Client: The target is a DUF3135 domain-containing protein from Motiliproteus.

Target sequence: MDISQKMSPRQQATLSTLIRRFNQERLPRIQAMQVRVHQGELLGEIELQYLERVIRDLRRNQAKALGNPRFEALLSKVVALYVDVTDKALENERAFRQR

Starting minibinder: KSKFEKFLAKLQIIFKVINAATSLLKKADNVGDNPEKLKELKEELKEHKKDVKEILKEVGKEDPKLAKEIAEFAEDFFEVLEKRLKEKEEEIKQ

Consultant: All structures and outcomes here come from comparing computed predictions, not from measurements.

Client: Arg84, in the binder's third helix, forms a salt bridge with target Glu72. What is the expected binding outcome of Arg84→Leu?

Consultant: Probably diminished binding. The mutant cannot be placed reliably on the target, perhaps because leucine offers no positive charge to complement the glutamate.

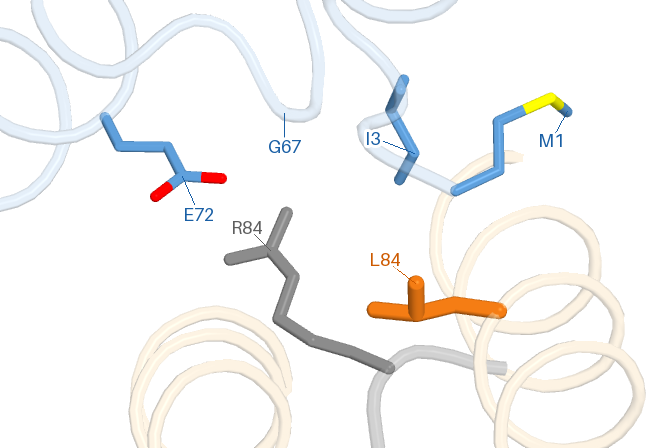
Arg84→Leu, with the old side chain gray, the new one orange, and target Met1, Ile3, Gly67 and Glu72 blue. Each close-up shows one of several predicted models, with close polar atoms joined by dashes; the text counts only contacts that most of the models share.

Client: Binder Glu79, on the same helix, has no lasting target contact. How does Glu79→Asp compare with the best design so far?

Consultant: It probably matches it. Aspartate also stays uninvolved and keeps the charge, so the shortening seems harmless.

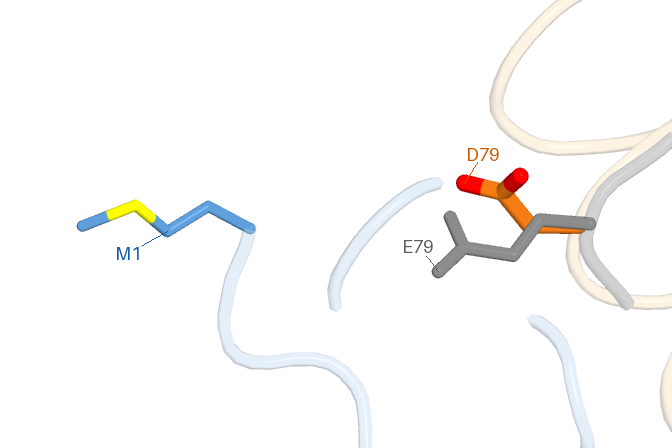
Glu79→Asp, shown with target Met1.

Client: In the third helix, the binder's own Glu72 pairs with target Arg59, while binder Lys83 has no steady partner. Would you keep Glu72→Lys with Lys83→Val?

Consultant: Either way; predicted binding doesn't shift, so neither is carried forward. Neither new residue holds a target contact, suggesting this salt bridge is dispensable.

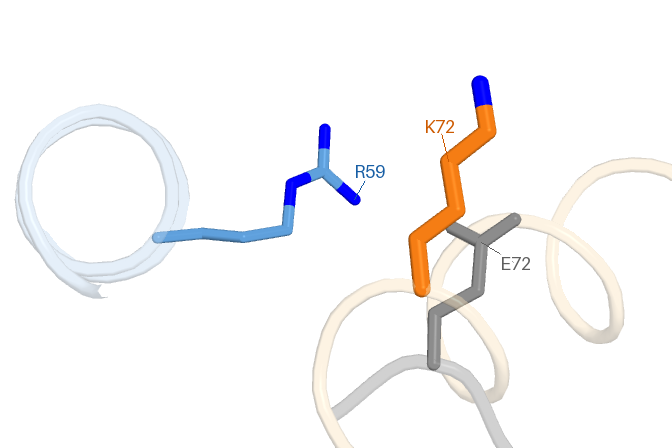
Binder Glu72→Lys, with target Arg59.

Client: Lys16, in the binder's first helix, lacks a steady contact, while Arg84 bridges to target Glu72. What should I expect from Lys16→Asn with Arg84→His?

Consultant: Weaker predicted binding, with no dependable placement. Histidine is shorter than arginine and mostly neutral, so lost charge at 84 is plausible again, though the two mutations aren't separated here.

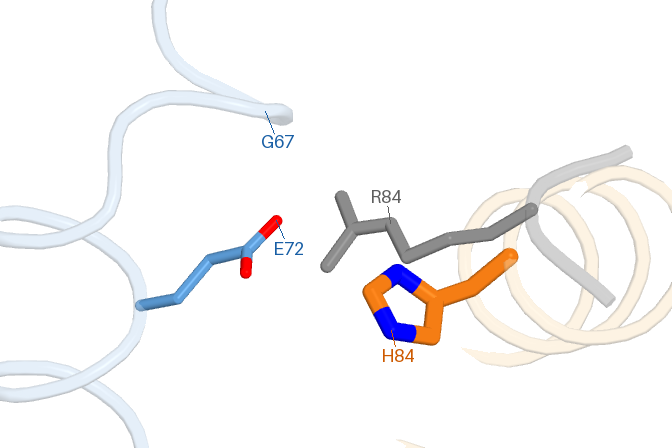
Arg84→His, with target Gly67 and Glu72.

Client: How does Arg84→Ile, replacing that same partner of target Glu72, compare with the best design so far?

Consultant: It probably underperforms it. Its position on the target is uncertain; like leucine, isoleucine presumably gives the carboxylate nothing to pair with.

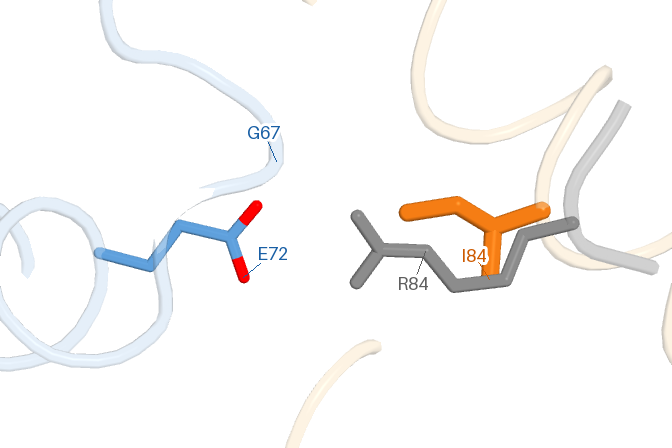
Arg84→Ile superimposed on the earlier design's pose, with target Gly67 and Glu72.

Client: Would you keep or drop Arg84→Gln at that salt bridge?

Consultant: Drop it; predicted binding suffers, and again no convincing arrangement emerges. Glutamine can form hydrogen bonds but is uncharged, so polarity alone appears insufficient.

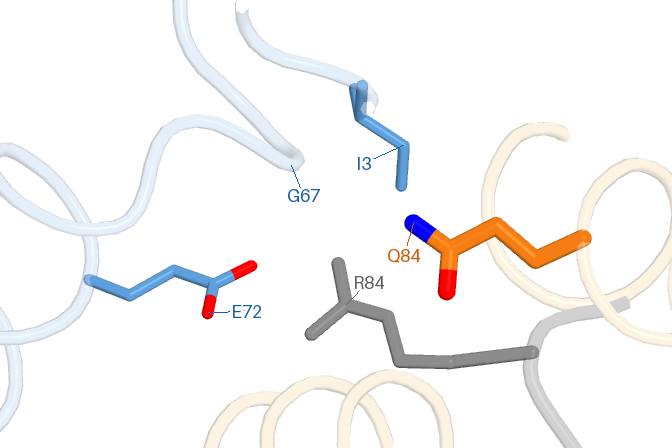
Arg84→Gln, with target Ile3, Gly67 and Glu72.

Client: Ser2, in a binder loop, grazes target Arg97. What is the expected outcome of Ser2→Thr?

Consultant: Probably unchanged binding. Threonine brushes that arginine just as lightly, so its extra methyl group seems to add little.

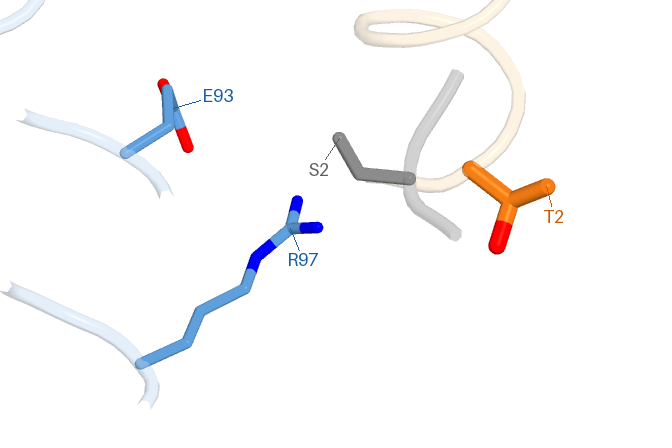
Ser2→Thr, with target Glu93 and Arg97.

Client: Phe73, in the binder's third helix, rests against target Arg59 and Gln62, with a backbone hydrogen bond to the latter. Evaluate Phe73→His.

Consultant: It probably underperforms the best design so far, and its docking becomes unclear. The smaller, more polar ring may cover the hydrocarbon stems of those side chains less well.

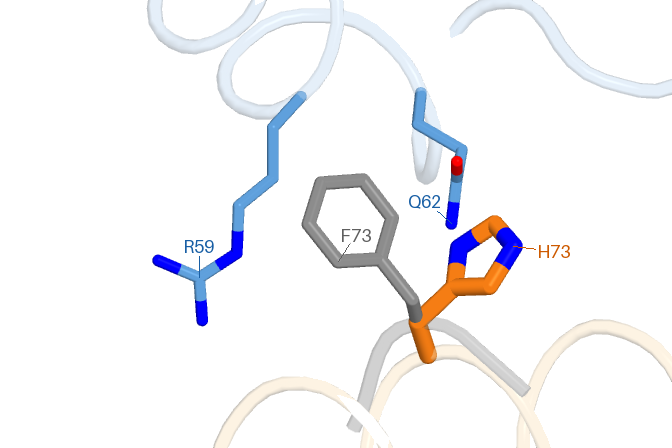
Phe73→His overlaid on the earlier design's pose, with target Arg59 and Gln62.

Client: Would you keep Phe73→Arg, replacing the same ring beside target Arg59 and Gln62?

Consultant: Drop it; binding is expected to suffer. No trustworthy pose results. Losing the hydrophobic ring may again be responsible, and target Arg59 could repel the added charge.

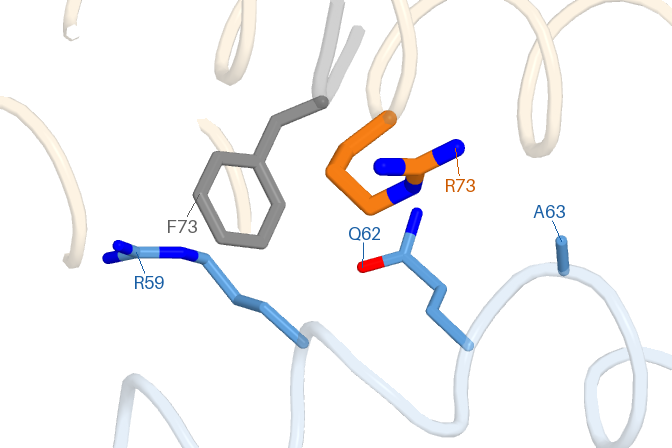
Phe73→Arg, with target Arg59, Gln62 and Ala63.

Client: Phe4, in the binder's first helix, lies against target Leu48 and Glu93. What is predicted for Phe4→Tyr?

Consultant: Probably improved binding, making this the best design so far. Tyrosine keeps both contacts, adds packing against target Leu43 and hydrogen-bonds to its backbone. The hydroxyl likely exploits a backbone group left available in that loop. Binder Glu5 and Phe73 also reach target Glu93 and Ile55, respectively.

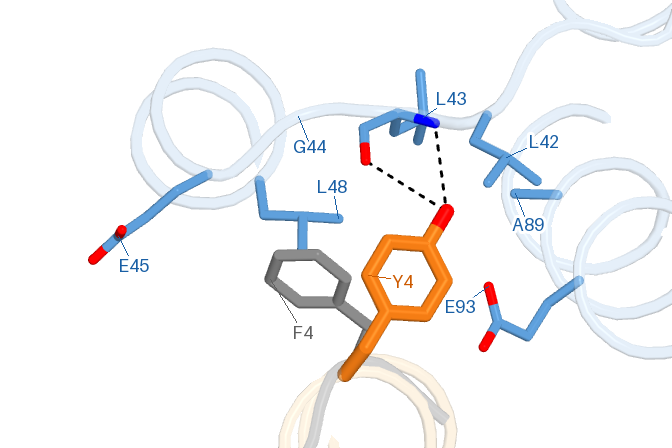
Phe4→Tyr, with target residues including Leu43, Leu48 and Glu93.

Client: Asp29, in the binder's first helix, sits near the similarly negative target Glu72. How does Asp29→His compare with the Tyr4 design?

Consultant: It probably underperforms it by a wide margin. Histidine finds no steady partner, and binder Ile18 loses target Leu75. Removing a repulsion might have helped, so the contacts don't readily explain a loss this large.

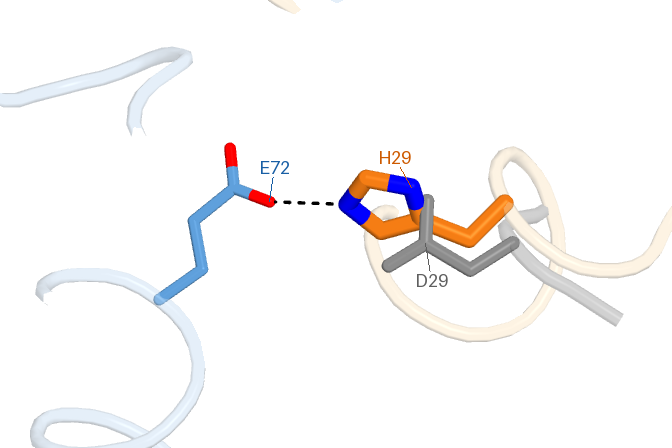
Asp29→His, with target Glu72.

Client: Val80, in the binder's third helix, touches Leu66 in a target loop. Keep or drop Val80→Asn?

Consultant: Drop it; predicted binding suffers badly. Asparagine still meets Leu66, as binder Leu25 now does, but binder Phe73 and Asp76 lose their hydrogen bonds to target Gln62, and binder Glu69 approaches the negative target Glu52. A polar amide against leucine may unsettle how this helix sits.

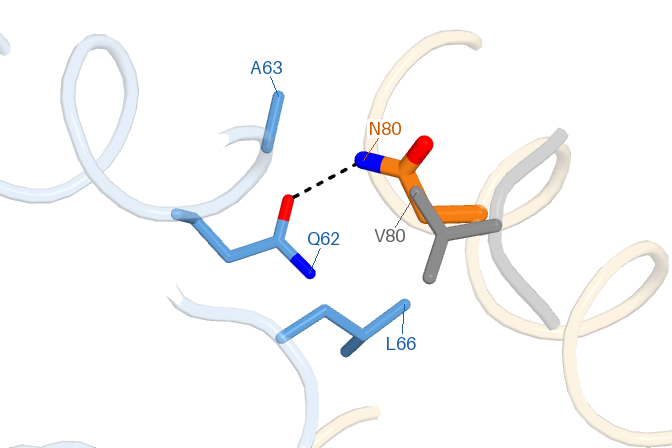
Val80→Asn, with the old binder overlaid on the new pose beside target Gln62, Ala63 and Leu66.

Client: Binder Lys16 still has no persistent target contact. What is the expected outcome of Lys16→Ala?

Consultant: Probably unchanged binding, so lysine stays. Alanine makes no steady contact either, and although some packing shifts elsewhere, the long side chain seems unnecessary in this design.

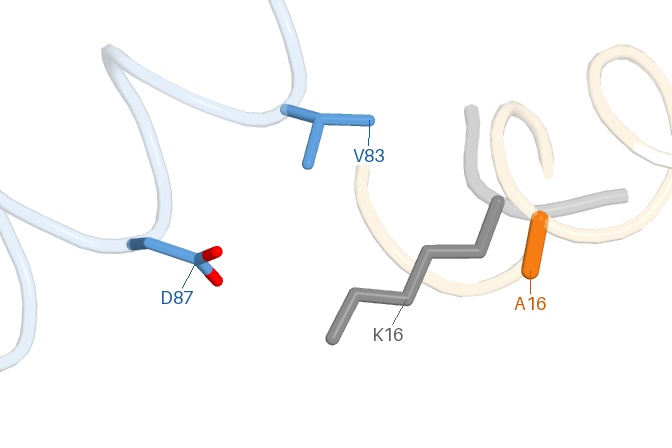
Lys16→Ala, with target Val83 and Asp87.

Client: Evaluate Arg84→Lys, at the binder's salt bridge to target Glu72.

Consultant: It probably matches the best design so far, which retains arginine. Lysine only skims the glutamate, yet is tolerated where leucine, isoleucine and glutamine are not. That suggests positive charge matters more than a tight salt bridge.

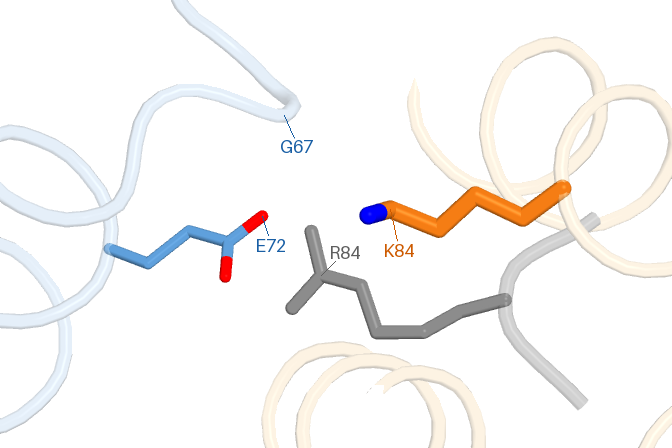
Arg84→Lys, with target Gly67 and Glu72.

Client: Gln12, in the binder's first helix, hydrogen-bonds to target Thr86 and Asp87 and leans on Thr86 and Leu90. Would you keep Gln12→His?

Consultant: Keep it; predicted binding improves, and His12 joins Tyr4. Histidine retains the bond to Thr86 and packs against all three residues. Binder Ile14 gains target Ile55, and binder Phe15 gains target Val54 and Val83, although Tyr4 lets go of target Leu43 and Glu93. The flat ring may seat the middle of the helix more snugly.

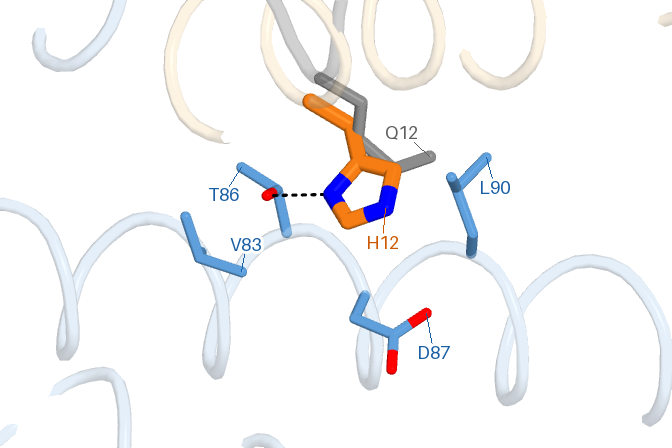
Gln12→His, with target Val83, Thr86, Asp87 and Leu90.

Client: On that helix, binder Leu8 contacts target Leu48, Thr86, Ala89 and Leu90, while binder Phe15 contacts target Val54, Ile55, Tyr82, Val83 and Thr86. What do you expect from Leu8→Tyr with Phe15→Thr?

Consultant: Greatly diminished predicted binding. Tyr8 trades Thr86 for target Glu93, Thr15 reaches only Tyr82, and binder His12 switches its hydrogen bond to target Asp87. Two new salt bridges, binder Lys3 to target Glu45 and binder Lys10 to target Glu52, don't compensate. Uncovering the hydrophobic patch beneath Phe15 is a likely cause, but the bulkier Tyr8 could share the blame.

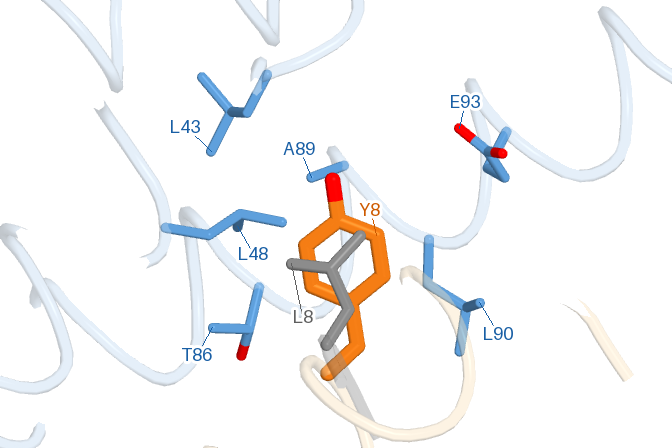
Leu8→Tyr, with target Leu43, Leu48, Thr86, Ala89, Leu90 and Glu93.

Client: Binder Tyr4 now rests on target Leu48, and binder Glu72 lies against target Arg59 in a salt bridge. Evaluate Tyr4→Arg with Glu72→Arg.

Consultant: This mutant probably outperforms the best design so far, and both mutations are carried forward. Arg4 hydrogen-bonds to the backbone of target Leu43 and forms a salt bridge with target Glu93. Arg72 still lies against Arg59 despite their like charges. Binder Leu8 swaps target Thr86 for Glu93, while binder Phe15 and Ile18 gain target Val79 and Leu75, respectively. Arg4's reach and charge offer a plausible explanation, but neither mutation is tested alone.

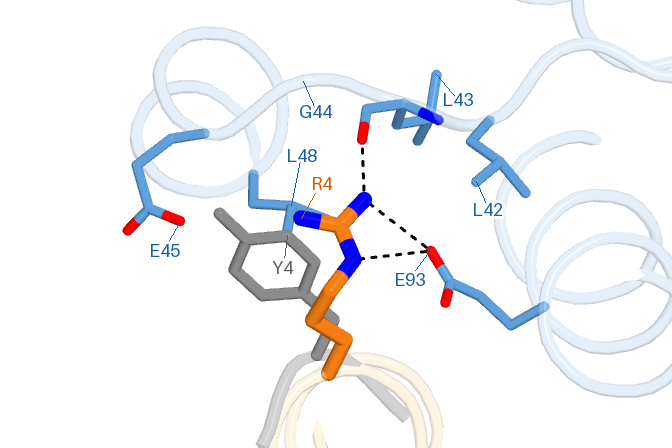
Tyr4→Arg, with target residues including Leu43, Leu48 and Glu93.

Client: Thr22, in the binder's first helix, touches target Leu75 and Ser76. Keep or drop Thr22→Ser?

Consultant: Either way; modelled binding holds level, so threonine remains. Serine keeps the Leu75 contact and hydrogen-bonds to the backbone of Ser76, perhaps offsetting the missing methyl group.

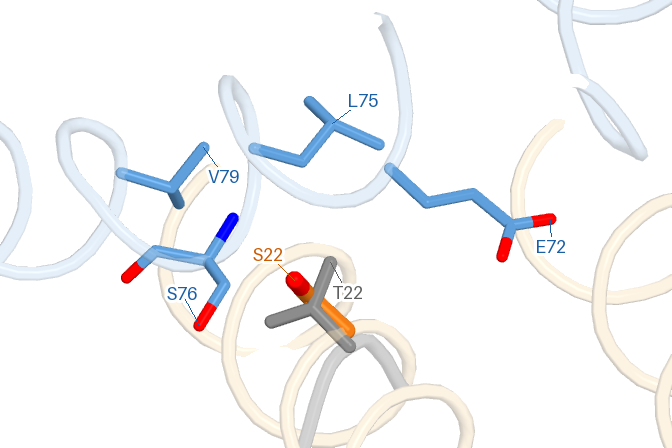
Thr22→Ser, with target Glu72, Leu75, Ser76 and Val79.

Client: Which design is best overall?

Consultant: The one carrying Phe4→Arg, Gln12→His and Glu72→Arg relative to the start. It is predicted to bind far better than the starting design, with a confidently modelled interface.

Final sequence: KSKREKFLAKLHIIFKVINAATSLLKKADNVGDNPEKLKELKEELKEHKKDVKEILKEVGKEDPKLAKEIARFAEDFFEVLEKRLKEKEEEIKQ

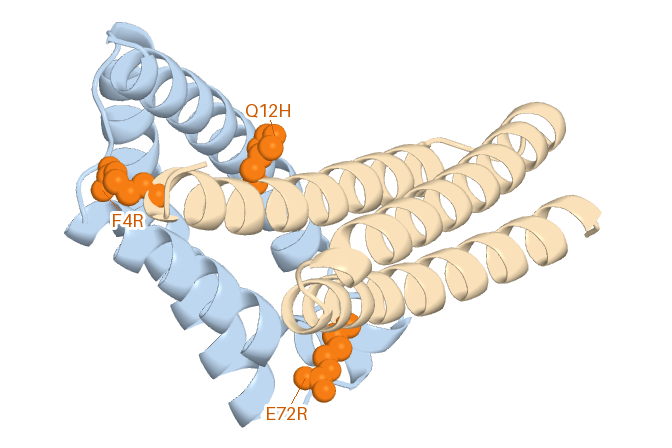
The whole final complex, with the target pale blue, the binder pale orange, and side chains that differ from the start as orange spheres.

Client: What does this target want from a binder?

Consultant: The predictions favor two helices presenting a hydrophobic face bordered by polar contacts. On the binder's first helix, Phe7, Leu8, Leu11, Phe15 and Ile18 cover a target surface that includes Leu48, Ile55, Val79, Tyr82 and Leu90. Histidine suits position 12, against target Thr86. Position 4 appears to favor a long side chain whose hydrogen-bonding tip reaches the backbone of target Leu43, with arginine also pairing with target Glu93.

On the third helix, they favor phenylalanine at 73 against target Arg59 and Gln62, nonpolar valine at 80 against target Leu66, and a positive charge at 84 near target Glu72. Binder positions 2, 16, 22 and 79 each tolerate a substitution, and the salt bridge to target Arg59 seems optional.

They argue against neutral residues at 84, polar replacements at 73 or 80, and combining Tyr8 with Thr15. They also disfavor histidine in place of binder Asp29, so a like charge near the target is not, by itself, a reason to mutate.